Student: How does a binder grip a mostly helical surface where acidic side chains mix with basic and aromatic ones? The target is a DUF3144 domain-containing protein from Gammaproteobacteria.

Target sequence: MPEQDSEEFWKLSDQFINLANDLYEKTGDGRVGYALMYAAARFNAFIVASTAGDRGALADEKEEATEYFSGQYRKMFGENLTDYEENFDRYL

Starting nanobody: QVQLQESGGGLVQAGGSLRLSCAASGNTRHINYMGWYRQAPGKEREFVAGITDRGAKYADSVKGRFTISRDNAKNTVYLQMNSLKPEDTAVYYCAAIKKGSRYEYWGQGTQVTVSS

Modelled complex:
Amino acid sequence: MPEQDSEEFWKLSDQFINLANDLYEKTGDGRVGYALMYAAARFNAFIVASTAGDRGALADEKEEATEYFSGQYRKMFGENLTDYEENFDRYL
Amino acid sequence: QVQLQESGGGLVQAGGSLRLSCAASGNTRHINYMGWYRQAPGKEREFVAGITDRGAKYADSVKGRFTISRDNAKNTVYLQMNSLKPEDTAVYYCAAIKKGSRYEYWGQGTQVTVSS
């Protein structure tokens, strides 16, 4: 999990969160969170495919990549829920 | 992105009052949490008071003496400090967090010195 704690990483993450807040404020659409999750999945799949370089390499890597990103999301989501639990009054 | 500027610190006698201000500028949309922390020499920074849409919270050591308030139109938070004691002497820092984020914006701090 390199650079997850760096100031630069948090600033990148903050930009996506601000966009989600902007979109929800404009539209009132409760699907903003789902759209953000889909966008991450789509873009990460793009990175995996681009790195693989051809269809056969992608096909060979698909199962491992799926397991990796699913595990990363589970870990990150769990850690953030714990952070909200521990710091509830500071965030909410 | 967000700059925080504290003001209102200074030297005051015990029993006196001060009002600190923290103005946020830059891209201030979606700020929800704003809070005050303080750090005395040789000590860790400690929570003093914080405010969100759900209301205000205070450290036990300042309850009843300090009041945090917010002016959303000015993106400014205030800390009214009454009945000041020498142990309140510290650099006071403002912090802000946007909705959904864990990234913390911090000000430069303002010195409060309480003498007897």
């Amino acid at each position: 999990m390199p650079e997850q704690d760096s100031e630069e990483f948090w600033k990148l993450s903050d930009q996506f969160i601000n966009l989600a807040n902007d979109l929800y404020e404009k539209t009132g659409d409760g699907r903003v969170g789902y759209a953000l999750m889909y966008a991450a999945a789509r873009f990460n799949a793009f990175i995996v495919a681009s790195t693989a370089g051809d269809r056969g390499a992608l096909a060979d890597e698909k199962e491992e990549a799926t397991e990796y990103f699913s595990g990363q999301y589970r870990k990150m989501f769990g850690e953030n829920l714990t952070d909200y639990e521990e710091n509830f009054d500071r965030y909410l | 992105q967000v700059q925080l500027q504290e003001s209102g610190g200074g030297l005051v006698q015990a029993g006196g009052s001060l009002r600190l201000s923290c103005a946020a500028s830059g891209n201030t949309r979606h700020i929800n949490y704003m809070g005050w922390y303080r750090q005395a020499p040789g000590k860790e920074r400690e929570f003093v008071a914080g405010i969100t849409d759900r209301g205000a919270k205070y450290a036990d050591s300042v309850k009843g003496r300090f009041t945090i308030s917010r002016d959303n139109a000015k993106n400014t938070v205030y800390l009214q400090m009454n009945s000041l004691k020498p142990e309140d002497t510290a650099v006071y820092y403002c912090a802000a967090i946007k909705k959904g984020s864990r990234y913390e914006y911090w000000g430069q701090g303002t010195q409060v010195t309480v003498s007897s």

Tutor: It has to pair charges and cover nonpolar patches without stranding polar groups. All structures and outcomes here are computed estimates, and none has been measured. Numbering runs sequentially along each chain, rather than by an antibody scheme.

Student: Replacements are always in the binder, then. Would Arg54 to Lys in CDR2, with Ser101 to Leu and Arg102 to Val in CDR3, mature affinity?

Tutor: No, predicted affinity erodes sharply. Originally, Arg54 holds target Phe88 and Leu92, Ser101 hydrogen-bonds to target Asp14, and Arg102 forms a salt bridge with target Asp83. Leucine and valine cannot supply those polar interactions, but the candidate has no reliable pose to confirm that explanation.

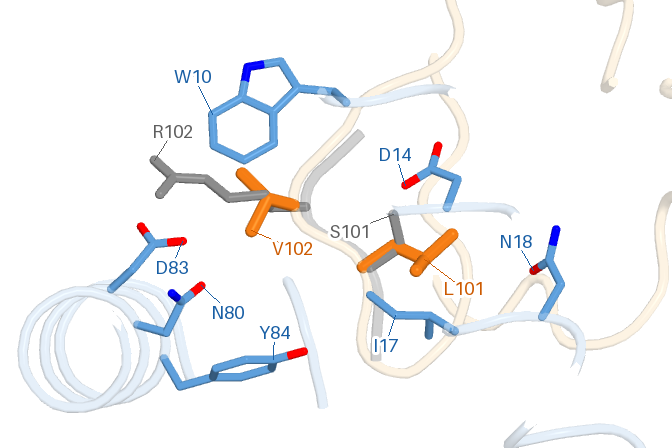
Ser101 to Leu and Arg102 to Val near target Asp14 and Asp83, with old side chains gray, new ones orange and target residues blue. Throughout, dashed lines are the polar contacts of just the one model drawn; the text counts only contacts that most of the models share.

Student: Do Arg29 to Tyr and His30 to Lys in CDR1, plus Ser101 to Asp, damage binding?

Tutor: They do; predicted binding suffers. Lys30 pairs with target Glu25, but Arg29's salt bridge and His30's hydrogen bond to target Asp22 disappear. Asp101 also puts negative charge beside target Asp14, where repulsion may outweigh new hydrogen bonds from the binder's backbone.

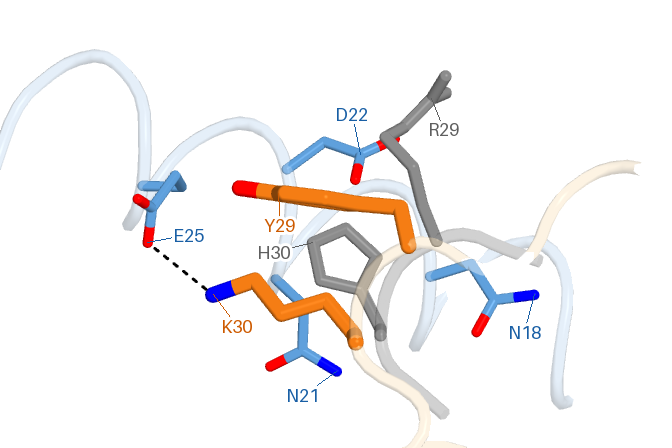
His30 to Lys and Arg29 to Tyr near target Asn21, Asp22 and Glu25.

Student: What is the net effect of Ile97 to His and Gly100 to Tyr, in CDR3?

Tutor: A large predicted loss, with no dependable pose. Ile97 normally rests against target Arg90 and Tyr91, while Gly100's backbone hydrogen-bonds to target Tyr84. A polar ring at 97 or a bulky one at 100 might disrupt that fit.

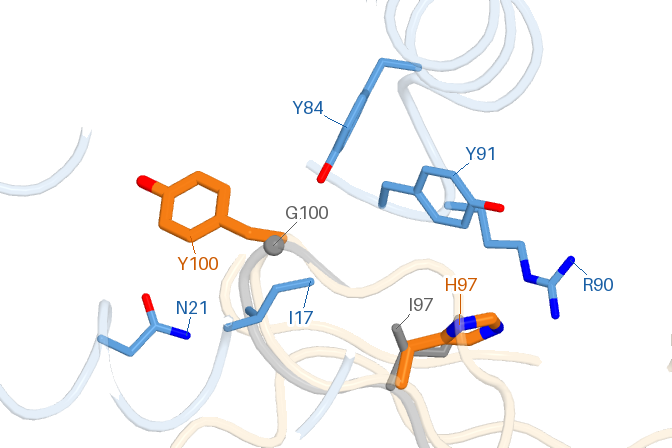
Ile97 to His and Gly100 to Tyr near target Tyr84, Arg90 and Tyr91.

Student: Would a candidate with Gly100 to Phe and Arg102 to Lys beat the best design so far?

Tutor: Probably not; it is predicted to fall far short, and its placement is uncertain. Lysine keeps the charge but lacks arginine's flat guanidinium group, which may suit target Trp10 and Asp83. Alternatively, another ring at 100 may be the trouble.

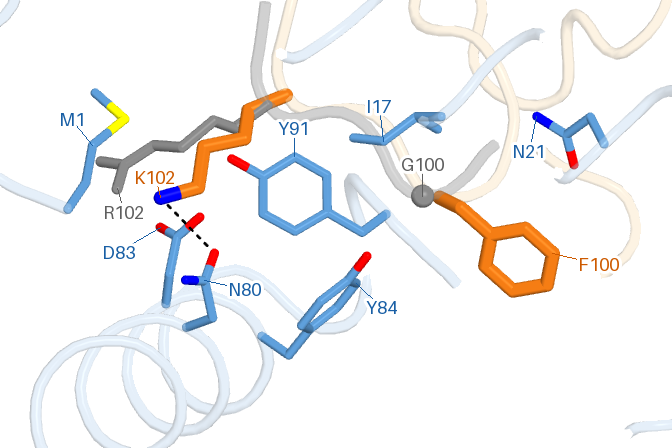
Arg102 to Lys and Gly100 to Phe near target Asp83, Tyr84 and Tyr91.

Student: So if I introduce His30 to Gln and Arg54 to Trp, does binding go down?

Tutor: Yes, it is expected to drop. Gln30 hydrogen-bonds to target Asn21 as well as Asp22, so that side looks intact. Trp54 keeps hold of target Leu92 but loses Phe88, and binder Thr52 lets go of Leu92. A looser CDR2 grip may be responsible.

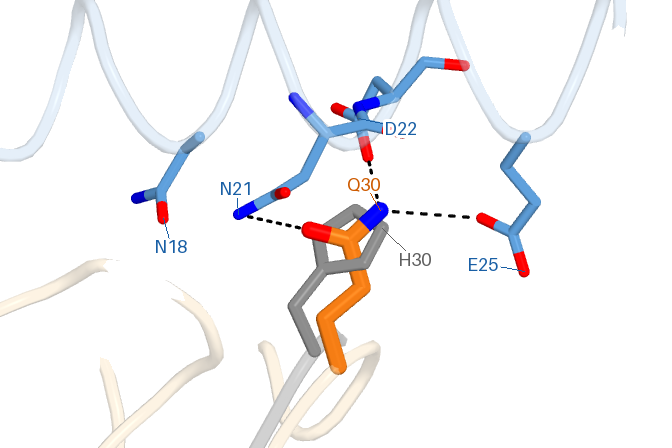
His30 to Gln near target Asn21 and Asp22.

Student: How do Gly100 to Arg and Tyr105 to Trp, in CDR3, change affinity?

Tutor: They probably leave it about unchanged. Position 100 trades its backbone hydrogen bond to target Tyr84 for a bond to target Asn21, while Trp105 loses tyrosine's bond to target Asp14. The changes may offset each other, and glycine is evidently not essential at 100. The starting nanobody stays the best design so far.

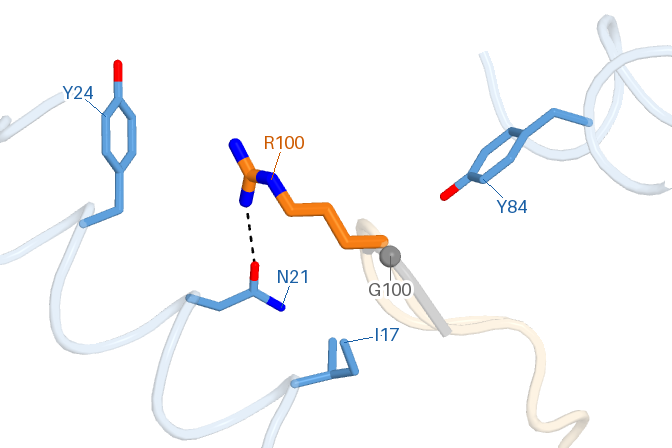
Gly100 to Arg near target Asn21 and Tyr84.

Student: Would Lys57 to Arg in CDR2, Arg102 to Tyr and Tyr105 to Trp count as affinity maturation?

Tutor: No, they erode predicted affinity. Arg57 adds a salt bridge to target Asp89, but Tyr102, though still against target Trp10, cannot make the one to Asp83. Trp105 only grazes target Asp14. Since Trp105 also appears in a neutral candidate, I suspect the lost charge pair more.

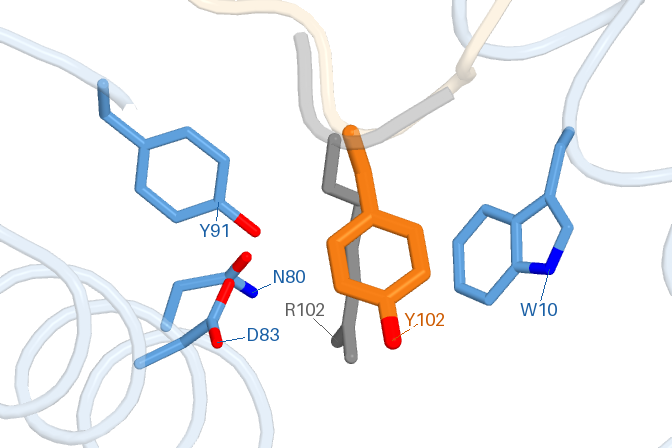
Arg102 to Tyr near target Trp10 and Asp83.

Student: Assess whether Gly100 to Ser and Tyr103 to Glu, in CDR3, damage binding.

Tutor: They do, according to the prediction. Ser100 swaps target Tyr84 for Asn21, as Arg100 does. Tyr103 lies against target Glu7, Trp10 and Lys11, hydrogen-bonding to Glu7; glutamate abandons all that and brings like charge close to target Asp14. That seems the likelier cost.

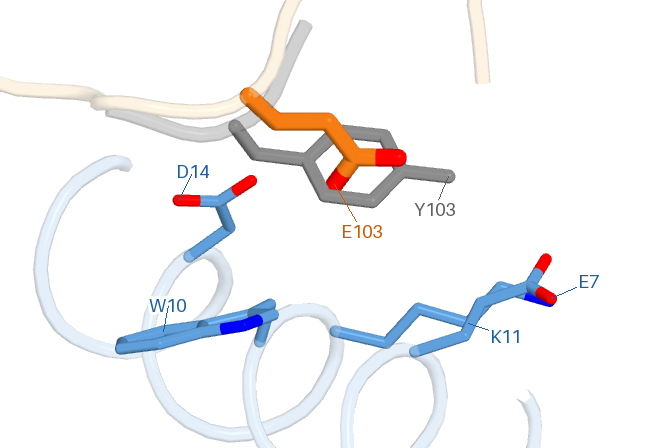
Tyr103 to Glu near target Glu7, Trp10, Lys11 and Asp14.

Student: What is the net effect of Thr52 to Glu, Ser101 to Trp and Tyr103 to Asp?

Tutor: A large computed loss, and no convincing complex. Thr52's hydrogen bond to the backbone of target Leu92 and Ser101's to target Asp14 are both at stake. Tryptophan may crowd the helix, and Asp103 may be repelled by its acids, but these remain guesses.

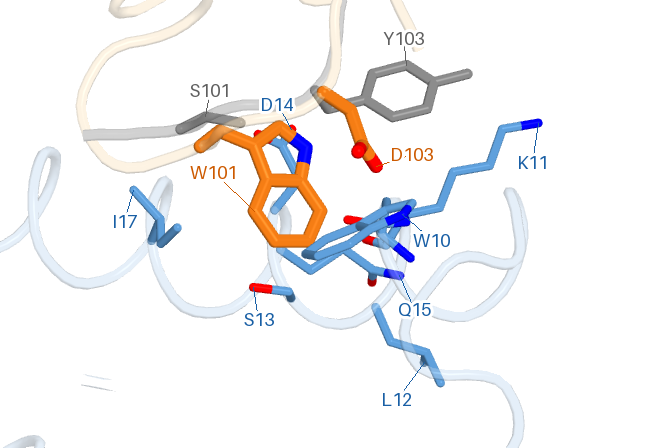
Ser101 to Trp and Tyr103 to Asp, overlaid on the earlier design's pose, near target Trp10, Lys11 and Asp14.

Student: Would Tyr33 to Arg in CDR1 and Lys98 to Tyr in CDR3 beat the best design so far?

Tutor: Most likely, yes; predicted binding improves, and both carry forward. Lys98 only brushes target Asp14 and Asn18, whereas tyrosine's broad ring settles against them. Arg33 still lies against target Arg90 and adds a hydrogen bond to its backbone, though like charges come close. Binder Gln1 also gains target Lys11, while binder Tyr37 and Thr52 lose contacts. Better coverage of the helix plausibly helps, but neither replacement is isolated.

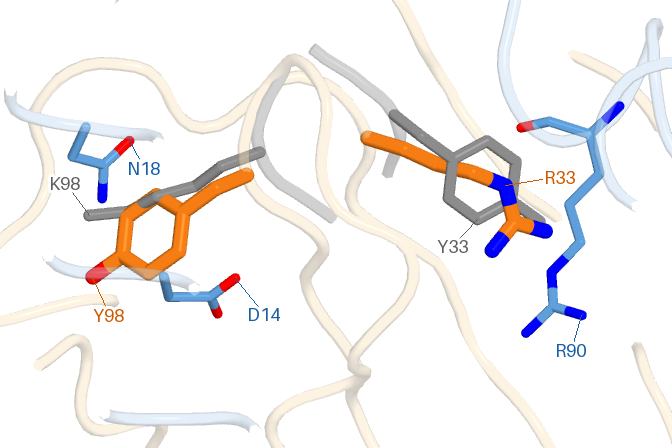
Tyr33 to Arg and Lys98 to Tyr near target Asp14, Asn18 and Arg90.

Student: If I now introduce Arg33 to Tyr, Asp53 to Ser in CDR2 and Glu104 to Ile in CDR3, does binding go down?

Tutor: No, it is predicted to go up, making this the best design so far. Restoring Tyr33 removes the like charge beside target Arg90, and binder Ile97 regains contact with that arginine. This may repay the salt bridge to Arg90 that Ile104 gives up. Position 53 has no steady contact either way, so any contribution there is unexplained. Tyr98 stays, and its value now looks more likely, since Arg33 proves dispensable.

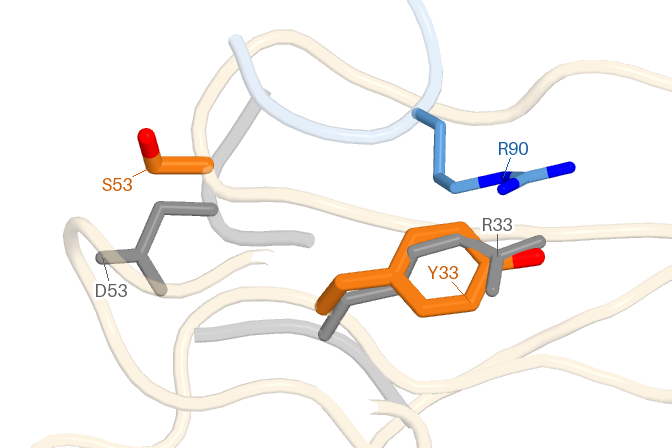
Arg33 to Tyr and Asp53 to Ser, with target Arg90.

Student: How do Asn32 to Asp in CDR1, Lys99 to Tyr in CDR3 and Tyr105 to Ser change affinity?

Tutor: They probably lower it greatly. Asp32 loses the hydrogen bond to target Tyr91's backbone, perhaps because aspartate lacks asparagine's donor group. Ser105 gives up tyrosine's contacts with target Lys11 and Asp14, and binder Ile97 leaves target Arg90 and Tyr91. Tyr99 preserves lysine's contacts with target Asn21, so it is the least obvious suspect.

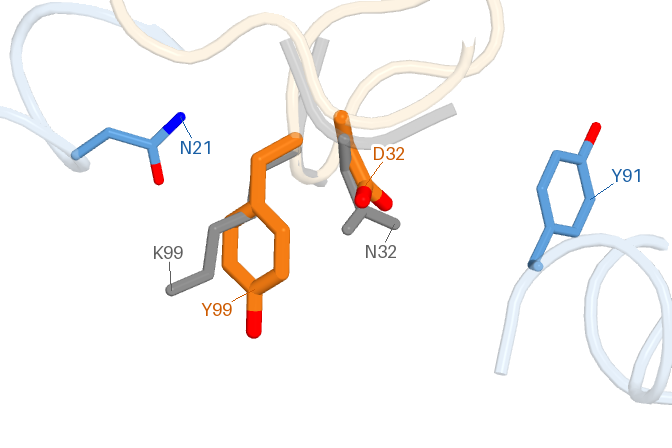
Lys99 to Tyr and Asn32 to Asp near target Asn21 and Tyr91.

Student: Would Tyr98 to Ile and Tyr103 to Leu mature affinity?

Tutor: No, predicted affinity erodes steeply. Leu103 still meets target Trp10 and adds Asp14, but Ile98 only skims target Asn18 and Asn21, losing the ring's close fit over Asp14 and Asn18. This suggests that hydrophobicity alone is insufficient at 98, although losing the ring at 103 could matter too.

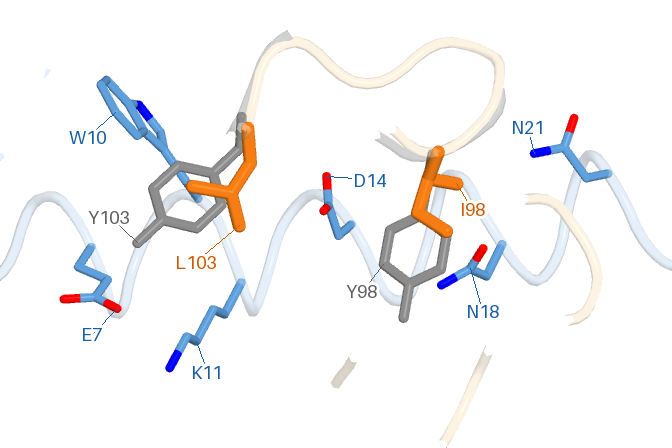
Tyr103 to Leu and Tyr98 to Ile near target Trp10, Asp14 and Asn18.

Student: Do Arg102 to Tyr and Ile104 to Leu damage binding?

Tutor: They do; modelled binding suffers. Either side chain at 104 makes only glancing contact with target Arg90. Arg102, however, lies against target Trp10, Asp83 and Tyr91 and pairs with Asp83, while tyrosine retains only Trp10. The missing salt bridge is again a likely cause.

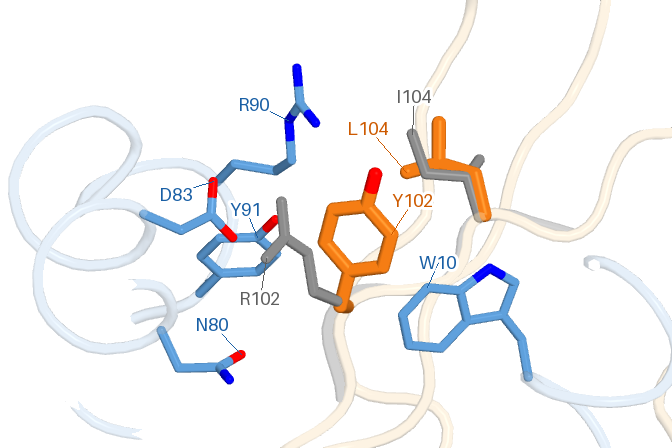
Arg102 to Tyr and Ile104 to Leu near target Trp10, Asp83, Arg90 and Tyr91.

Student: What is the net effect of Arg54 to Met, Lys99 to Tyr and Ser101 to Arg?

Tutor: A large predicted loss, with no trustworthy pose. The original residues touch target Leu92, Asn21 and Asp14, respectively. Arginine might seem a natural partner for Asp14, but could be too long for serine's place. The replacements cannot be judged separately.

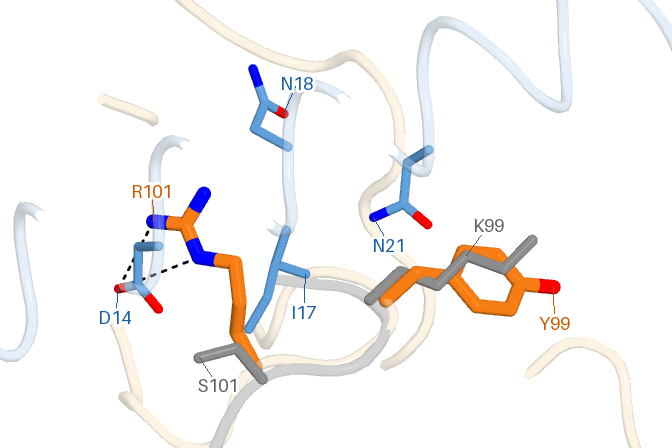
Ser101 to Arg and Lys99 to Tyr near target Asp14 and Asn21.

Student: Would Ile97 to Trp with Ser101 to Thr beat the best design so far?

Tutor: Probably not; it is expected to fall well short. Trp97 keeps target Tyr91 but loses Arg90. Thr101 presses against target Asp14 and Ile17 without serine's hydrogen bond. Binder Gln1 loses target Lys11, and binder His30 trades target Asn18 for Glu25, suggesting that added bulk shifts the interface.

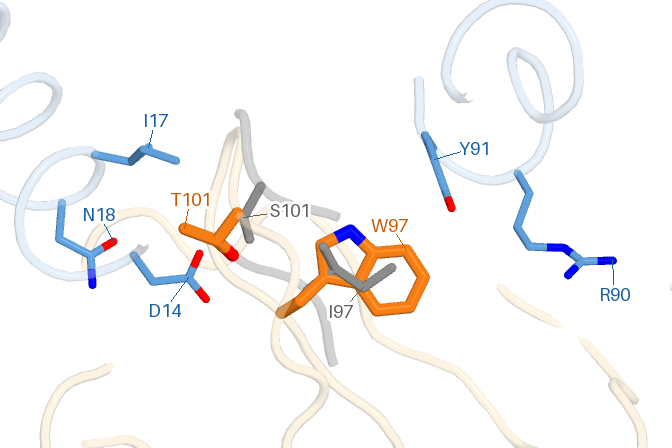
Ser101 to Thr and Ile97 to Trp near target Asp14, Ile17, Arg90 and Tyr91.

Student: So if I introduce Lys99 to Gly, Gly100 to Pro and Arg102 to Gln, does binding go down?

Tutor: Yes, predicted binding drops sharply, and no clear pose emerges. Glycine removes the side chain lying against target Asn21, proline restricts the loop's backbone, and glutamine cannot form a salt bridge with target Asp83. Any of these could contribute.

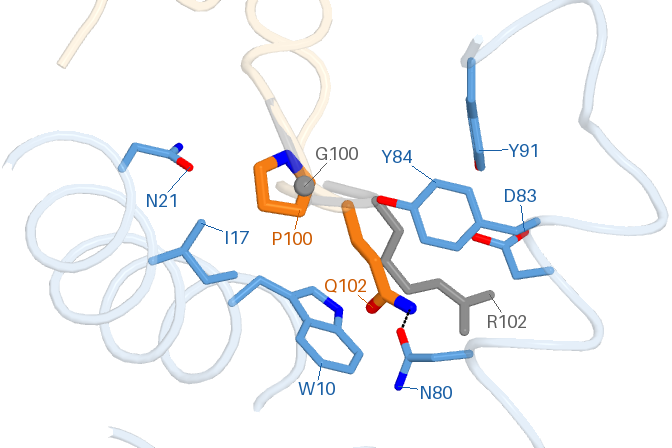
Arg102 to Gln and Gly100 to Pro near target Trp10, Asp83 and Tyr84.

Student: Which design is best overall?

Tutor: The one differing from the start by Asp53 to Ser, Lys98 to Tyr and Glu104 to Ile. It is predicted to bind far better, with a confidently modelled interface.

Final sequence: QVQLQESGGGLVQAGGSLRLSCAASGNTRHINYMGWYRQAPGKEREFVAGITSRGAKYADSVKGRFTISRDNAKNTVYLQMNSLKPEDTAVYYCAAIYKGSRYIYWGQGTQVTVSS

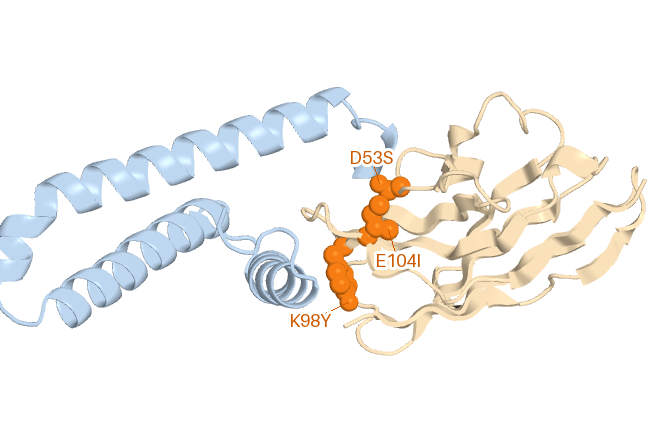
The final complex, target pale blue and binder pale orange, with side chains that differ from the start as orange spheres.

Student: What does this target want from a binder?

Tutor: The predictions favor CDR3 tyrosines along the target's Trp10 to Asn18 stretch: binder Tyr98 over Asp14 and Asn18, Tyr103 against Trp10, and Tyr105 against Lys11 and Asp14. They also favor a small hydrogen-bonding serine at 101, facing target Asp14, and arginine at 102, reaching target Asp83.

Around these, binder Arg29 and His30 engage target Asp22, Lys99 meets target Asn21, and Asn32 bonds to target Tyr91's backbone. Uncharged Tyr33 and Ile97 cover target Arg90, while Arg54 and Lys57 hold target Leu92 and Asp89.

The predictions argue against acidic side chains near target Asp14, rings at binder positions 97 and 100, enlarging Ser101 and replacing Arg102. Because every candidate combines replacements, each preference remains an inference.